# Nanobody edits against an MpsC domain-containing protein

The target was the Na+-translocating membrane potential-generating system MpsC domain-containing protein from Epulopiscium sp. Nele67-Bin004.

Target sequence: MKRNIKKVSKIVNELTMFLLEHQSTNIKVGVRNFDDKVVITAVAEDIEKMDIAVTNLKKSLSYPRTREIEEYCWELTGESETESGLAIVGSMVDEATIDYDETQLYVQLTRLIKK

Starting nanobody, numbered sequentially along the chain: DVQLVESGGGLVQAGGSLRVSCAASGRTFGSRARGWFRQAPGKEREFVAAIDYSGDSTYYADSVKGRFTISRDSAKNTVYLQMNSLKPEDTAVYYCAAGPLIIRNGRITLNPIEYWGQGTQVTVSS

Predicted starting complex, target first:
């Protein structure tokens, strides 16, 4: 079983939990696998306290991905059933795109696959 | 139609200040991040500054931190770039832009860019 599959699944789980905790009424999540990357897209409607949600996303996703930090976060909670929050997501992605308006939040996460 | 129109560019002496403006028409710009890019002759267009939808968060390229300030006036649907302590290397065409925020390598910028202005020339003489 590839550790990368578990990491992608963890990202989807934590992002979905975050959006549900912000009371979203409709969440669409897509995962696209490419040879060199995985792209995860979420569109969430009716986010409660959008400014806070966006601030938390920006804060958690603003740290650069490094091998040391990614493995440290994974060793702490990656395979645990315990909630890890957005910090572990930030440690596993290379790029995040955030866009929003009054009713909808769009998030795209890109995880590059190491050679 | 959505249009971005820059104004306020010009010639200024090194150490001086200049303020450029970007007015937007269309309903969608009140809900998007706005920003500035610049392109010097023979160089790639580079990120300068961005301000998010709410106006509460601002982001700057390292080369302009402490010298440039981005702000927005939601009532006028206009974004400003106050440029202080200008250097000859700040000489470029400055482009207003709108689009989502992107976070890469711990840095925040504006991308992908869906809307661009026509650009305004800023020239800093020594």
């Amino acid at each position: 079983m590839k550790r990368n599959i578990k990491k992608v699944s963890k990202i989807v789980n934590e992002l979905t939990m975050f959006l549900l905790e912000h009371q979203s009424t409709n969440i669409k999540v897509g995962v696209r696998n490419f040879d060199d990357k995985v792209v995860i897209t979420a569109v969430a409607e009716d986010i409660e306290k959008m400014d806070i949600a966006v601030t938390n996303l920006k804060k958690s996703l603003s740290y650069p991905r490094t091998r040391e930090i990614e493995e440290y976060c994974w060793e702490l909670t990656g395979e645990s059933e315990t909630e890890s929050g957005l910090a572990i997501v930030g440690s596993m992605v290379d790029e995040a795109t955030i866009d929003y308006d009054e009713t909808q939040l769009y998030v795209q996460l890109t995880r590059l696959i190491k050679k | 139609d959505v249009q971005l129109v820059e104004s306020g560019g010009g010639l200024v002496q090194a150490g001086g200040s200049l303020r450029v403006s970007c007015a937007a028409s269309g309903r969608t710009f009140g809900s998007r991040a706005r920003g500035w890019f610049r392109q010097a002759p023979g160089k790639e267009r580079e990120f300068v500054a961005a301000i998010d939808y709410s106006g509460d968060s601002t982001y700057y390229a390292d080369s302009v931190k402490g010298r440039f300030t981005i702000s927005r006036d939601s009532a006028k649907n206009t974004v400003y770039l106050q440029m202080n302590s200008l250097k000859p290397e700040d000489t470029a065409v400055y482009y207003c832009a709108a689009g989502p925020l992107i976070i890469r390598n711990g840095r925040i910028t504006l991308n992908p860019i869906e809307y661009w202005g026509q650009g305004t020339q800023v020239t800093v003489s020594s």

All structures and binding effects were computed, and none was tested experimentally.

## CDR1 and CDR3

Step 1 combined S31L, R32H and G106N. Binder Ser31 had grazed target Tyr100 and Asp101, Arg32 had formed a salt bridge with target Asp99, and Gly106 had brushed target residues 62–64. Introducing these edits lowered predicted affinity. No reliable pose emerged, so losing the salt bridge was only one possible cause. The starting design remained the parent sequence.

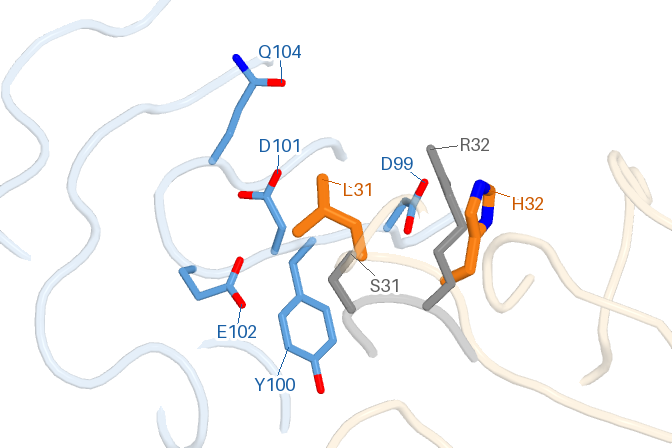
S31L and R32H laid onto the parent's pose near target Asp99, Tyr100 and Asp101, with old side chains gray, new ones orange and target residues blue. Only one of the repeated predictions is pictured each time, with dashes for its possible hydrogen bonds; a bond that most other predictions lack is treated as absent in the text.

Step 2 made E114D at a CDR3 position with no stable target contact. With this edit, modeled affinity rose, and the variant became the parent sequence. The shorter Asp114 also stayed clear of the target, while binder Ile103 stopped packing against target Lys58. The contacts did not explain the gain.

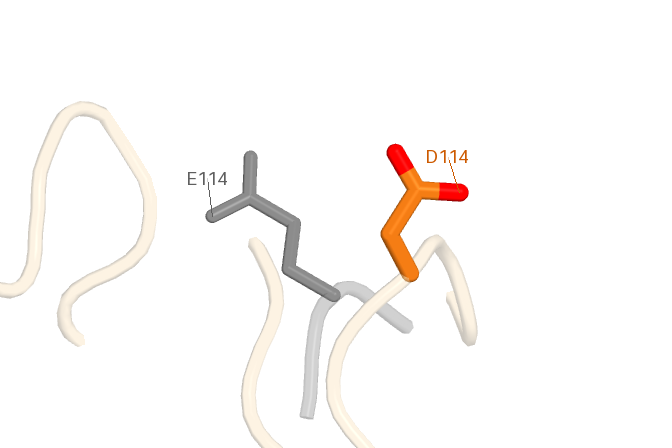
E114D, with no target residue close enough to be drawn.

Step 3 made P100A, L101I and I113S in CDR3. Binder Pro100 had rested against target Thr97 and Asp99, Leu101 had paired its backbone with target Ile98, and Ile113 had made no lasting contact. The set appeared to help predicted binding greatly and was carried forward. Ala100 retained the Asp99 contact, Ile101 kept the pairing, and Ser113 remained uninvolved. Binder Ile103 regained target Lys58 as Ile108 lost it. Removing proline's constraint and adding strand-favoring isoleucine may have eased pairing with the target strand, although no edit was isolated.

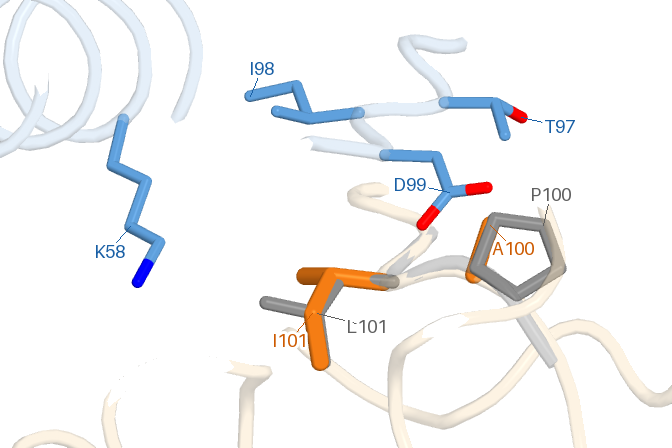
P100A and L101I beside target Lys58, Thr97, Ile98 and Asp99.

Step 4 combined F29M, R32H and I102L. Binder Phe29 had packed against target Gln104, and Ile102 had skimmed target residues 95–97. Arg32 had contacted target Asp99 and Tyr100 and formed a salt bridge with Asp101. For this binder, the edits helped modeled binding, and all three entered the parent sequence. Met29 lay against target Asp99, Gln104 and Tyr106, His32 hydrogen-bonded to Asp99 through backbone and side chain, and Leu102 packed against Glu95. Binder Arg27 gained a salt bridge to target Glu102, and Gly30 a backbone hydrogen bond to target Asp99. Flexible methionine and compact histidine may have let CDR1 settle closer. R32H had also appeared in step 1, so its value probably depended on the surrounding sequence.

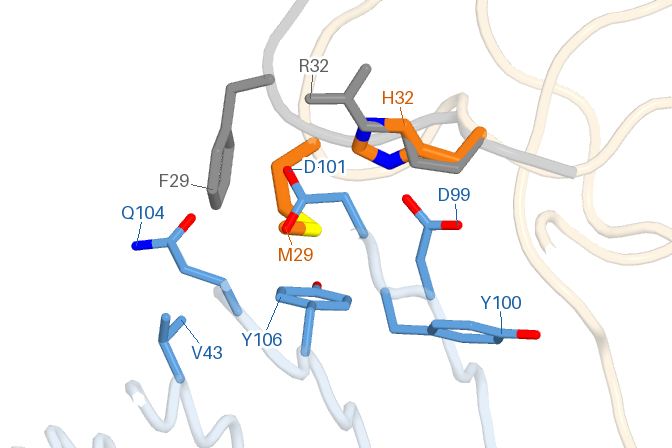
R32H and F29M near target Asp99, Tyr100, Asp101, Gln104 and Tyr106.

## Contacts around target Glu95 and the Lys58 helix

Step 5 made R27S, D56G and R104L. Binder Arg27 and Arg104 had formed salt bridges with target Glu102 and Glu95, respectively, while Asp56 had sat near the like-charged target Asp51. These edits within the binding region strongly disfavored predicted binding and were dropped. The variant could not be placed reliably. Losing the arginines' charge pairing plausibly outweighed any relief of repulsion.

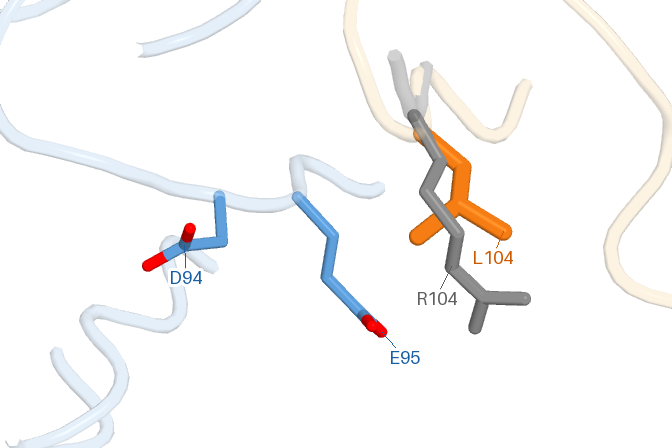
R104L beside target Asp94 and Glu95.

Step 6 combined M29I, I103H and R104Y. Binder Met29 had contacted target Asp99, Gln104 and Tyr106, and Arg104 had paired with target Glu95. Ile103 had packed against target Lys58, Leu61 and Ser62 while bonding to the Ala96 backbone. The takeaway was that modeled binding deteriorated sharply, so the parent sequence stood. No dependable pose was found. Polar histidine may have suited the Leu61 surface poorly, and tyrosine could not replace arginine's charge.

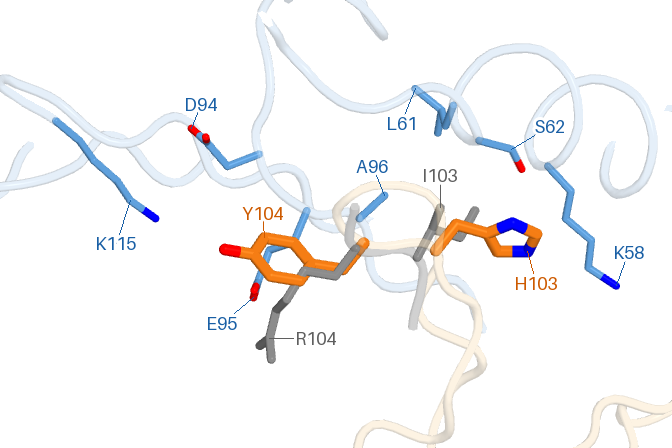
I103H and R104Y laid onto the parent's pose near target Lys58, Leu61, Ser62, Glu95 and Ala96.

Step 7 made S31R, S57W and I103W. Binder Ser31 had made a backbone hydrogen bond to target Asp99, Ser57 had grazed target Lys58, and Ile103 had lain against the same helix. Introducing these larger residues greatly lowered predicted affinity, and they were rejected. Trp57 reached target Thr55 and Lys58, while Trp103 kept Leu61, Ser62 and the Ala96 pairing but lost Lys58. Arg31 only brushed target Asp99, and binder Arg27 and Met29 lost contacts. The added bulk may have shifted CDR1 away from its site.

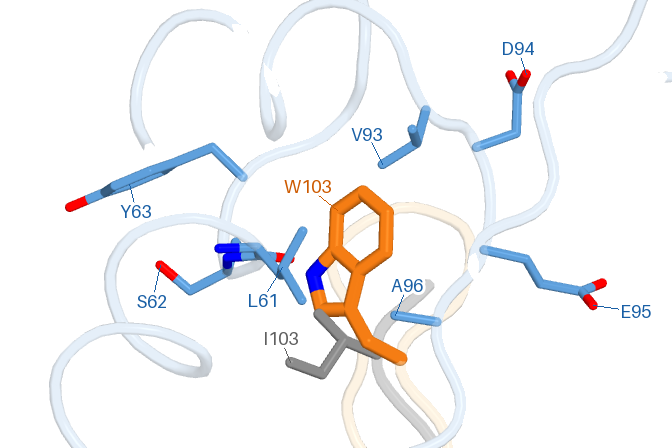
I103W among target Leu61, Ser62, Tyr63 and Ala96.

## The target surface from Thr97 to Tyr106

Step 8 combined M29F, I108W and N111Y. Binder Met29 had packed against target Asp99, Gln104 and Tyr106, Ile108 had grazed target Ser62, and Asn111 had hydrogen-bonded to target Thr97. With these edits, computed affinity fell steeply, leaving the parent sequence unchanged. Phe29 kept methionine's partners and Trp108 reached target Lys58, but Tyr111 made no stable contact. Binder Ser31 and His32 lost their hydrogen bonds to target Asp99, suggesting that aromatic packing could not compensate for the polar network.

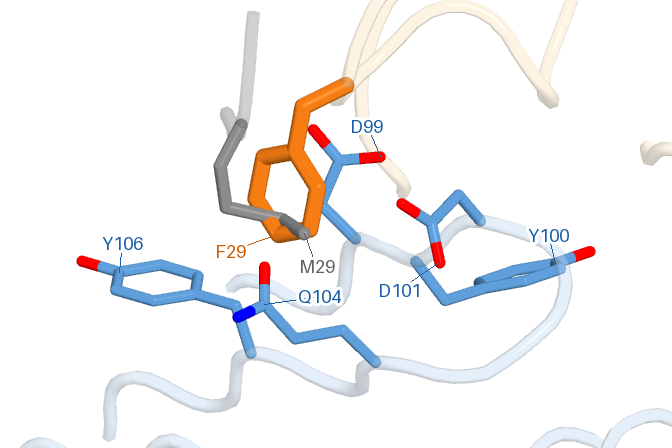
M29F beside target Asp99, Gln104 and Tyr106.

Step 9 made G30F, S31W and Y53Q. The backbones of binder Gly30 and Ser31 had bonded to target Asp99. Tyr53, in CDR2, had covered target residues 100–102 and hydrogen-bonded to Glu102. The set appeared to hurt predicted binding severely and was discarded. Phe30 traded its bond for packing against target Tyr106, whereas Trp31 kept its own. Gln53 bonded to target Asp99 and retained only Tyr100 as a packing partner, and binder Arg27 lost its salt bridge. Glycine's conformational freedom and tyrosine's broad ring may both have mattered.

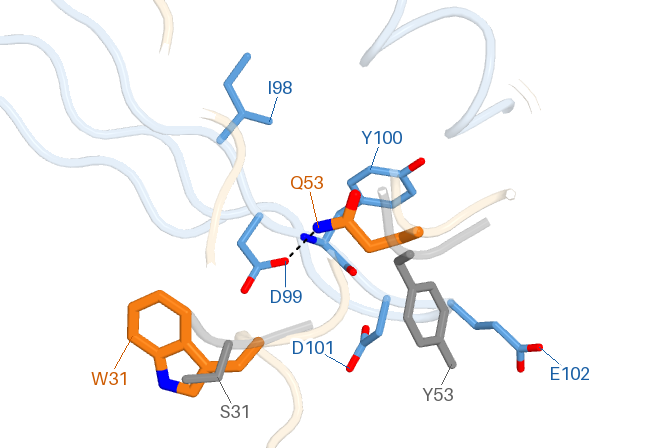
Y53Q and S31W near target Asp99, Tyr100, Asp101 and Glu102.

Step 10 combined Y53R, S57P and I108S. Binder Tyr53 had lain across target residues 100–102, while Ser57 and Ile108 had lightly touched target Lys58 and Ser62, respectively. For this binder, the edits strongly hindered modeled binding and were not kept. Arg53 preserved the packing and formed a salt bridge with target Glu102, Pro57 still grazed Lys58, and Ser108 lost contact. Binder Met29 lost its packing, so a favorable local charge pair may have been outweighed by a disturbed CDR1.

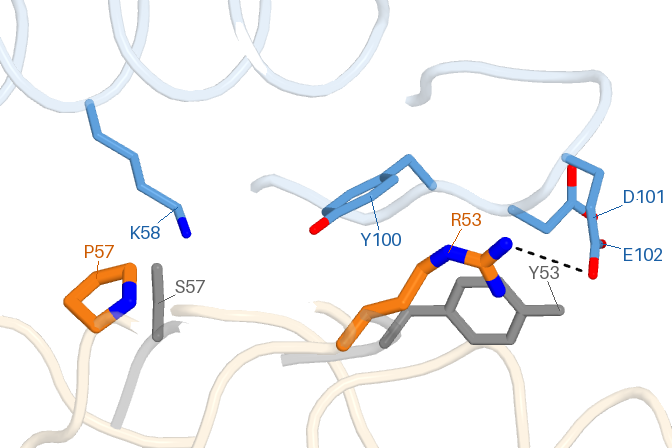
Y53R and S57P near target Lys58, Tyr100, Asp101 and Glu102.

Step 11 made S31N, Y53L and I101L. Binder Ser31 had bonded to target Asp99, Tyr53 had engaged target residues 100–102, and Ile101 had paired with the target Ile98 backbone. These binding-region edits heavily disfavored predicted binding, and the parent sequence was retained. Leu101 kept the pairing and added packing against target Lys58, but Leu53 disengaged, and binder Asn31 and Gly30 lacked the backbone bonds to target Asp99. Leucine at 53 probably had too little reach, and it offered no hydroxyl for target Glu102.

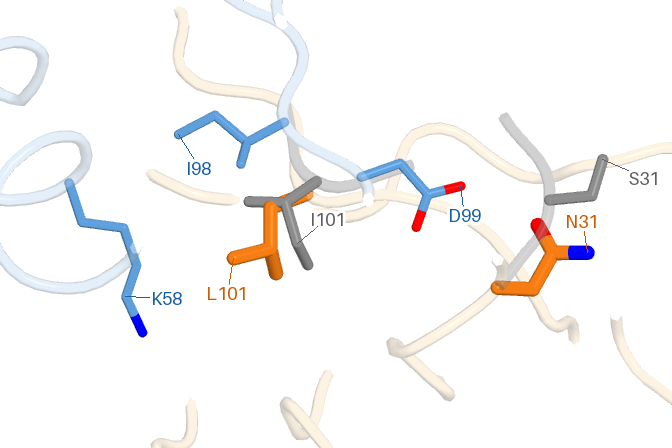
I101L and S31N beside target Lys58, Ile98 and Asp99.

Step 12 combined M29I, Y59L and N111T. Binder Met29 had spanned target Asp99, Gln104 and Tyr106, while Tyr59 and Asn111 had hydrogen-bonded to target Lys58 and Thr97, respectively. The takeaway was a large deterioration in computed binding, and the edits were set aside. Ile29 packed against target Tyr106 alone, Leu59 lost contact, and Thr111 only skimmed Thr97. Each replacement was shorter and may have fallen short of its partners.

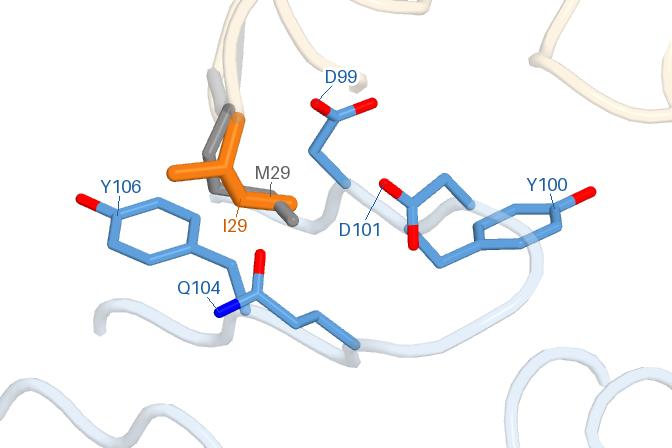
M29I near target Asp99, Gln104 and Tyr106.

## The paired strand and its neighbors

Step 13 restored three starting residues through H32R, I101L and L102I. Binder His32 had hydrogen-bonded to target Asp99 and packed against residues 99–101, Ile101 had paired with target Ile98, and Leu102 had rested on target Glu95. Introducing these reversions sharply lowered predicted affinity, so they were dropped. Leu101 and Ile102 kept their predecessors' contacts. Arg32 formed a salt bridge with target Asp99 but lost the backbone bond, and binder Arg27 and Met29 lost contacts. This suggested, without isolating it, that histidine supported a better CDR1 fit in this background.

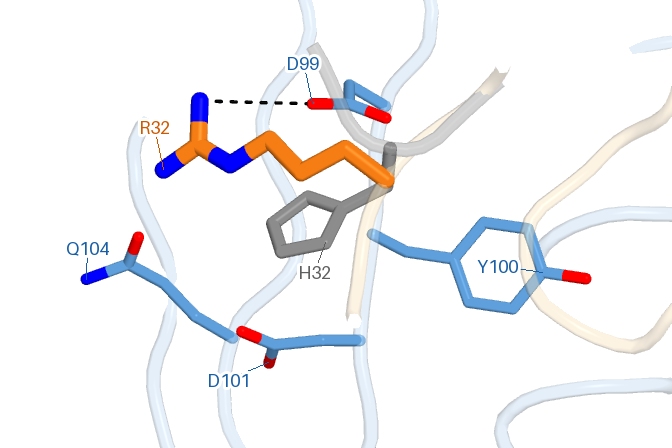
H32R beside target Asp99, Tyr100, Asp101 and Gln104.

Step 14 made A33N, I101Y and G106Y. Binder Ala33 had grazed target Asp99, Ile101 had paired with target Ile98, and Gly106 had brushed target residues 62–64. With these edits, modeled affinity fell substantially, and the parent sequence stood. The pose became uncertain, perhaps because the larger side chains crowded the site.

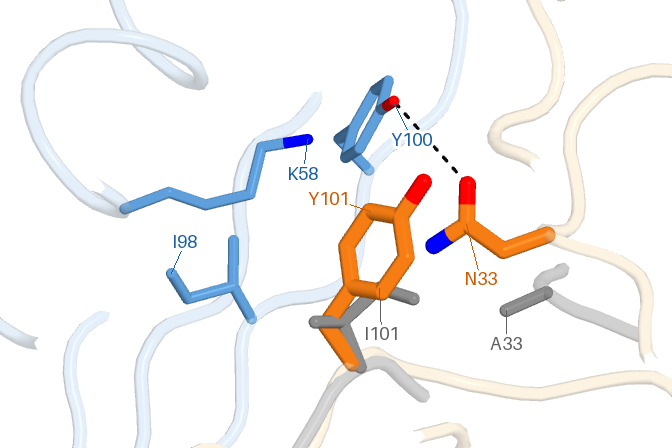
I101Y and A33N near target Lys58, Ile98 and Tyr100.

Step 15 combined S31N, G99K and I103Y. Binder Ser31 had bonded to target Asp99, binder Gly99 had lightly touched it, and Ile103 had packed against the target helix. The set appeared to hurt predicted binding greatly and was rejected. No trustworthy pose resulted. As with histidine and tryptophan, a ring at binder position 103 may have fitted poorly, though accompanying edits obscured its role each time.

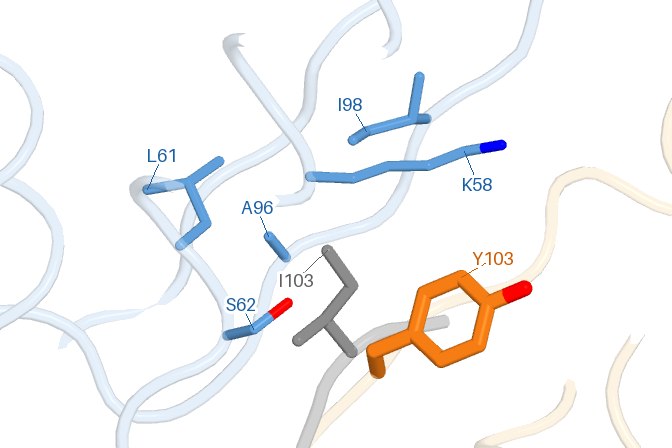
I103Y laid onto the parent's pose near target Lys58, Leu61, Ser62 and Ala96.

Step 16 made G30S, D52Y and R104M. Binder Gly30 had bonded to target Asp99, and Arg104 had paired with target Glu95. Asp52 had formed a salt bridge with target Lys58 and a hydrogen bond with Tyr100. For this binder, the edits strongly hindered computed binding and were discarded. The variant had no reliable placement, plausibly because charge pairing was lost in both CDR2 and CDR3.

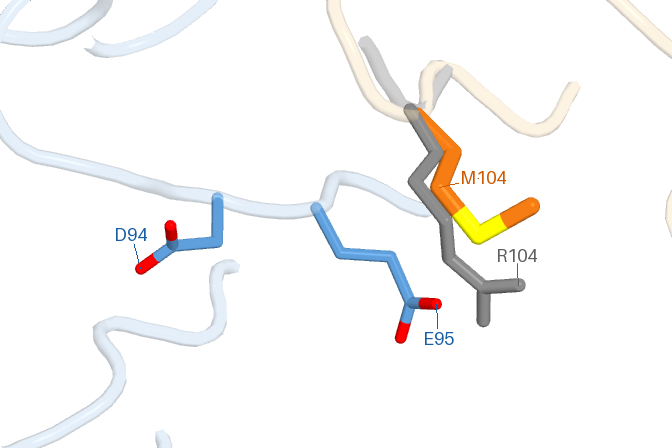
R104M beside target Asp94 and Glu95.

## What the predictions favor

The best design came from step 4 and carried F29M, R32H, P100A, L101I, I102L, I113S and E114D. Its interface was modeled with confidence, and its predicted binding was far better than at the start.

Final sequence: DVQLVESGGGLVQAGGSLRVSCAASGRTMGSHARGWFRQAPGKEREFVAAIDYSGDSTYYADSVKGRFTISRDSAKNTVYLQMNSLKPEDTAVYYCAAGAILIRNGRITLNPSDYWGQGTQVTVSS

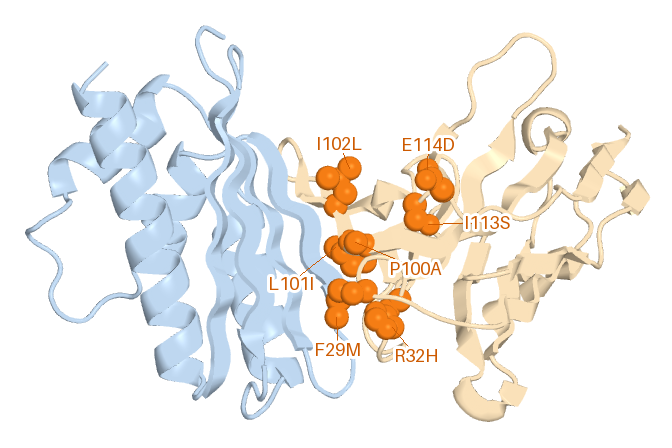
The final complex, with the target pale blue, the binder pale orange and side chains differing from the start as orange spheres.

The predictions favored a CDR3 that paired its backbone with target Ala96 and Ile98, using aliphatic Ile101, Leu102 and Ile103, the last also packing against the target helix. In CDR1, they favored flexible Met29, small Gly30 and Ser31, and hydrogen-bonding His32 around target Asp99. Binder Tyr53 covered target residues 100–102, while polar Ser54, Tyr59 and Asn111 bonded to target Tyr100, Lys58 and Thr97, respectively. Binder Arg27, Asp52 and Arg104 complemented the charges of target Glu102, Lys58 and Glu95.

The predictions argued against removing those charges, putting rings at binder position 103, enlarging positions 30 and 31, or replacing Tyr53 or Asn111. New local contacts repeatedly failed to pay off when CDR1 lost its hold. Because nearly all edits came in groups, these preferences were inferences about combinations rather than established effects of single residues.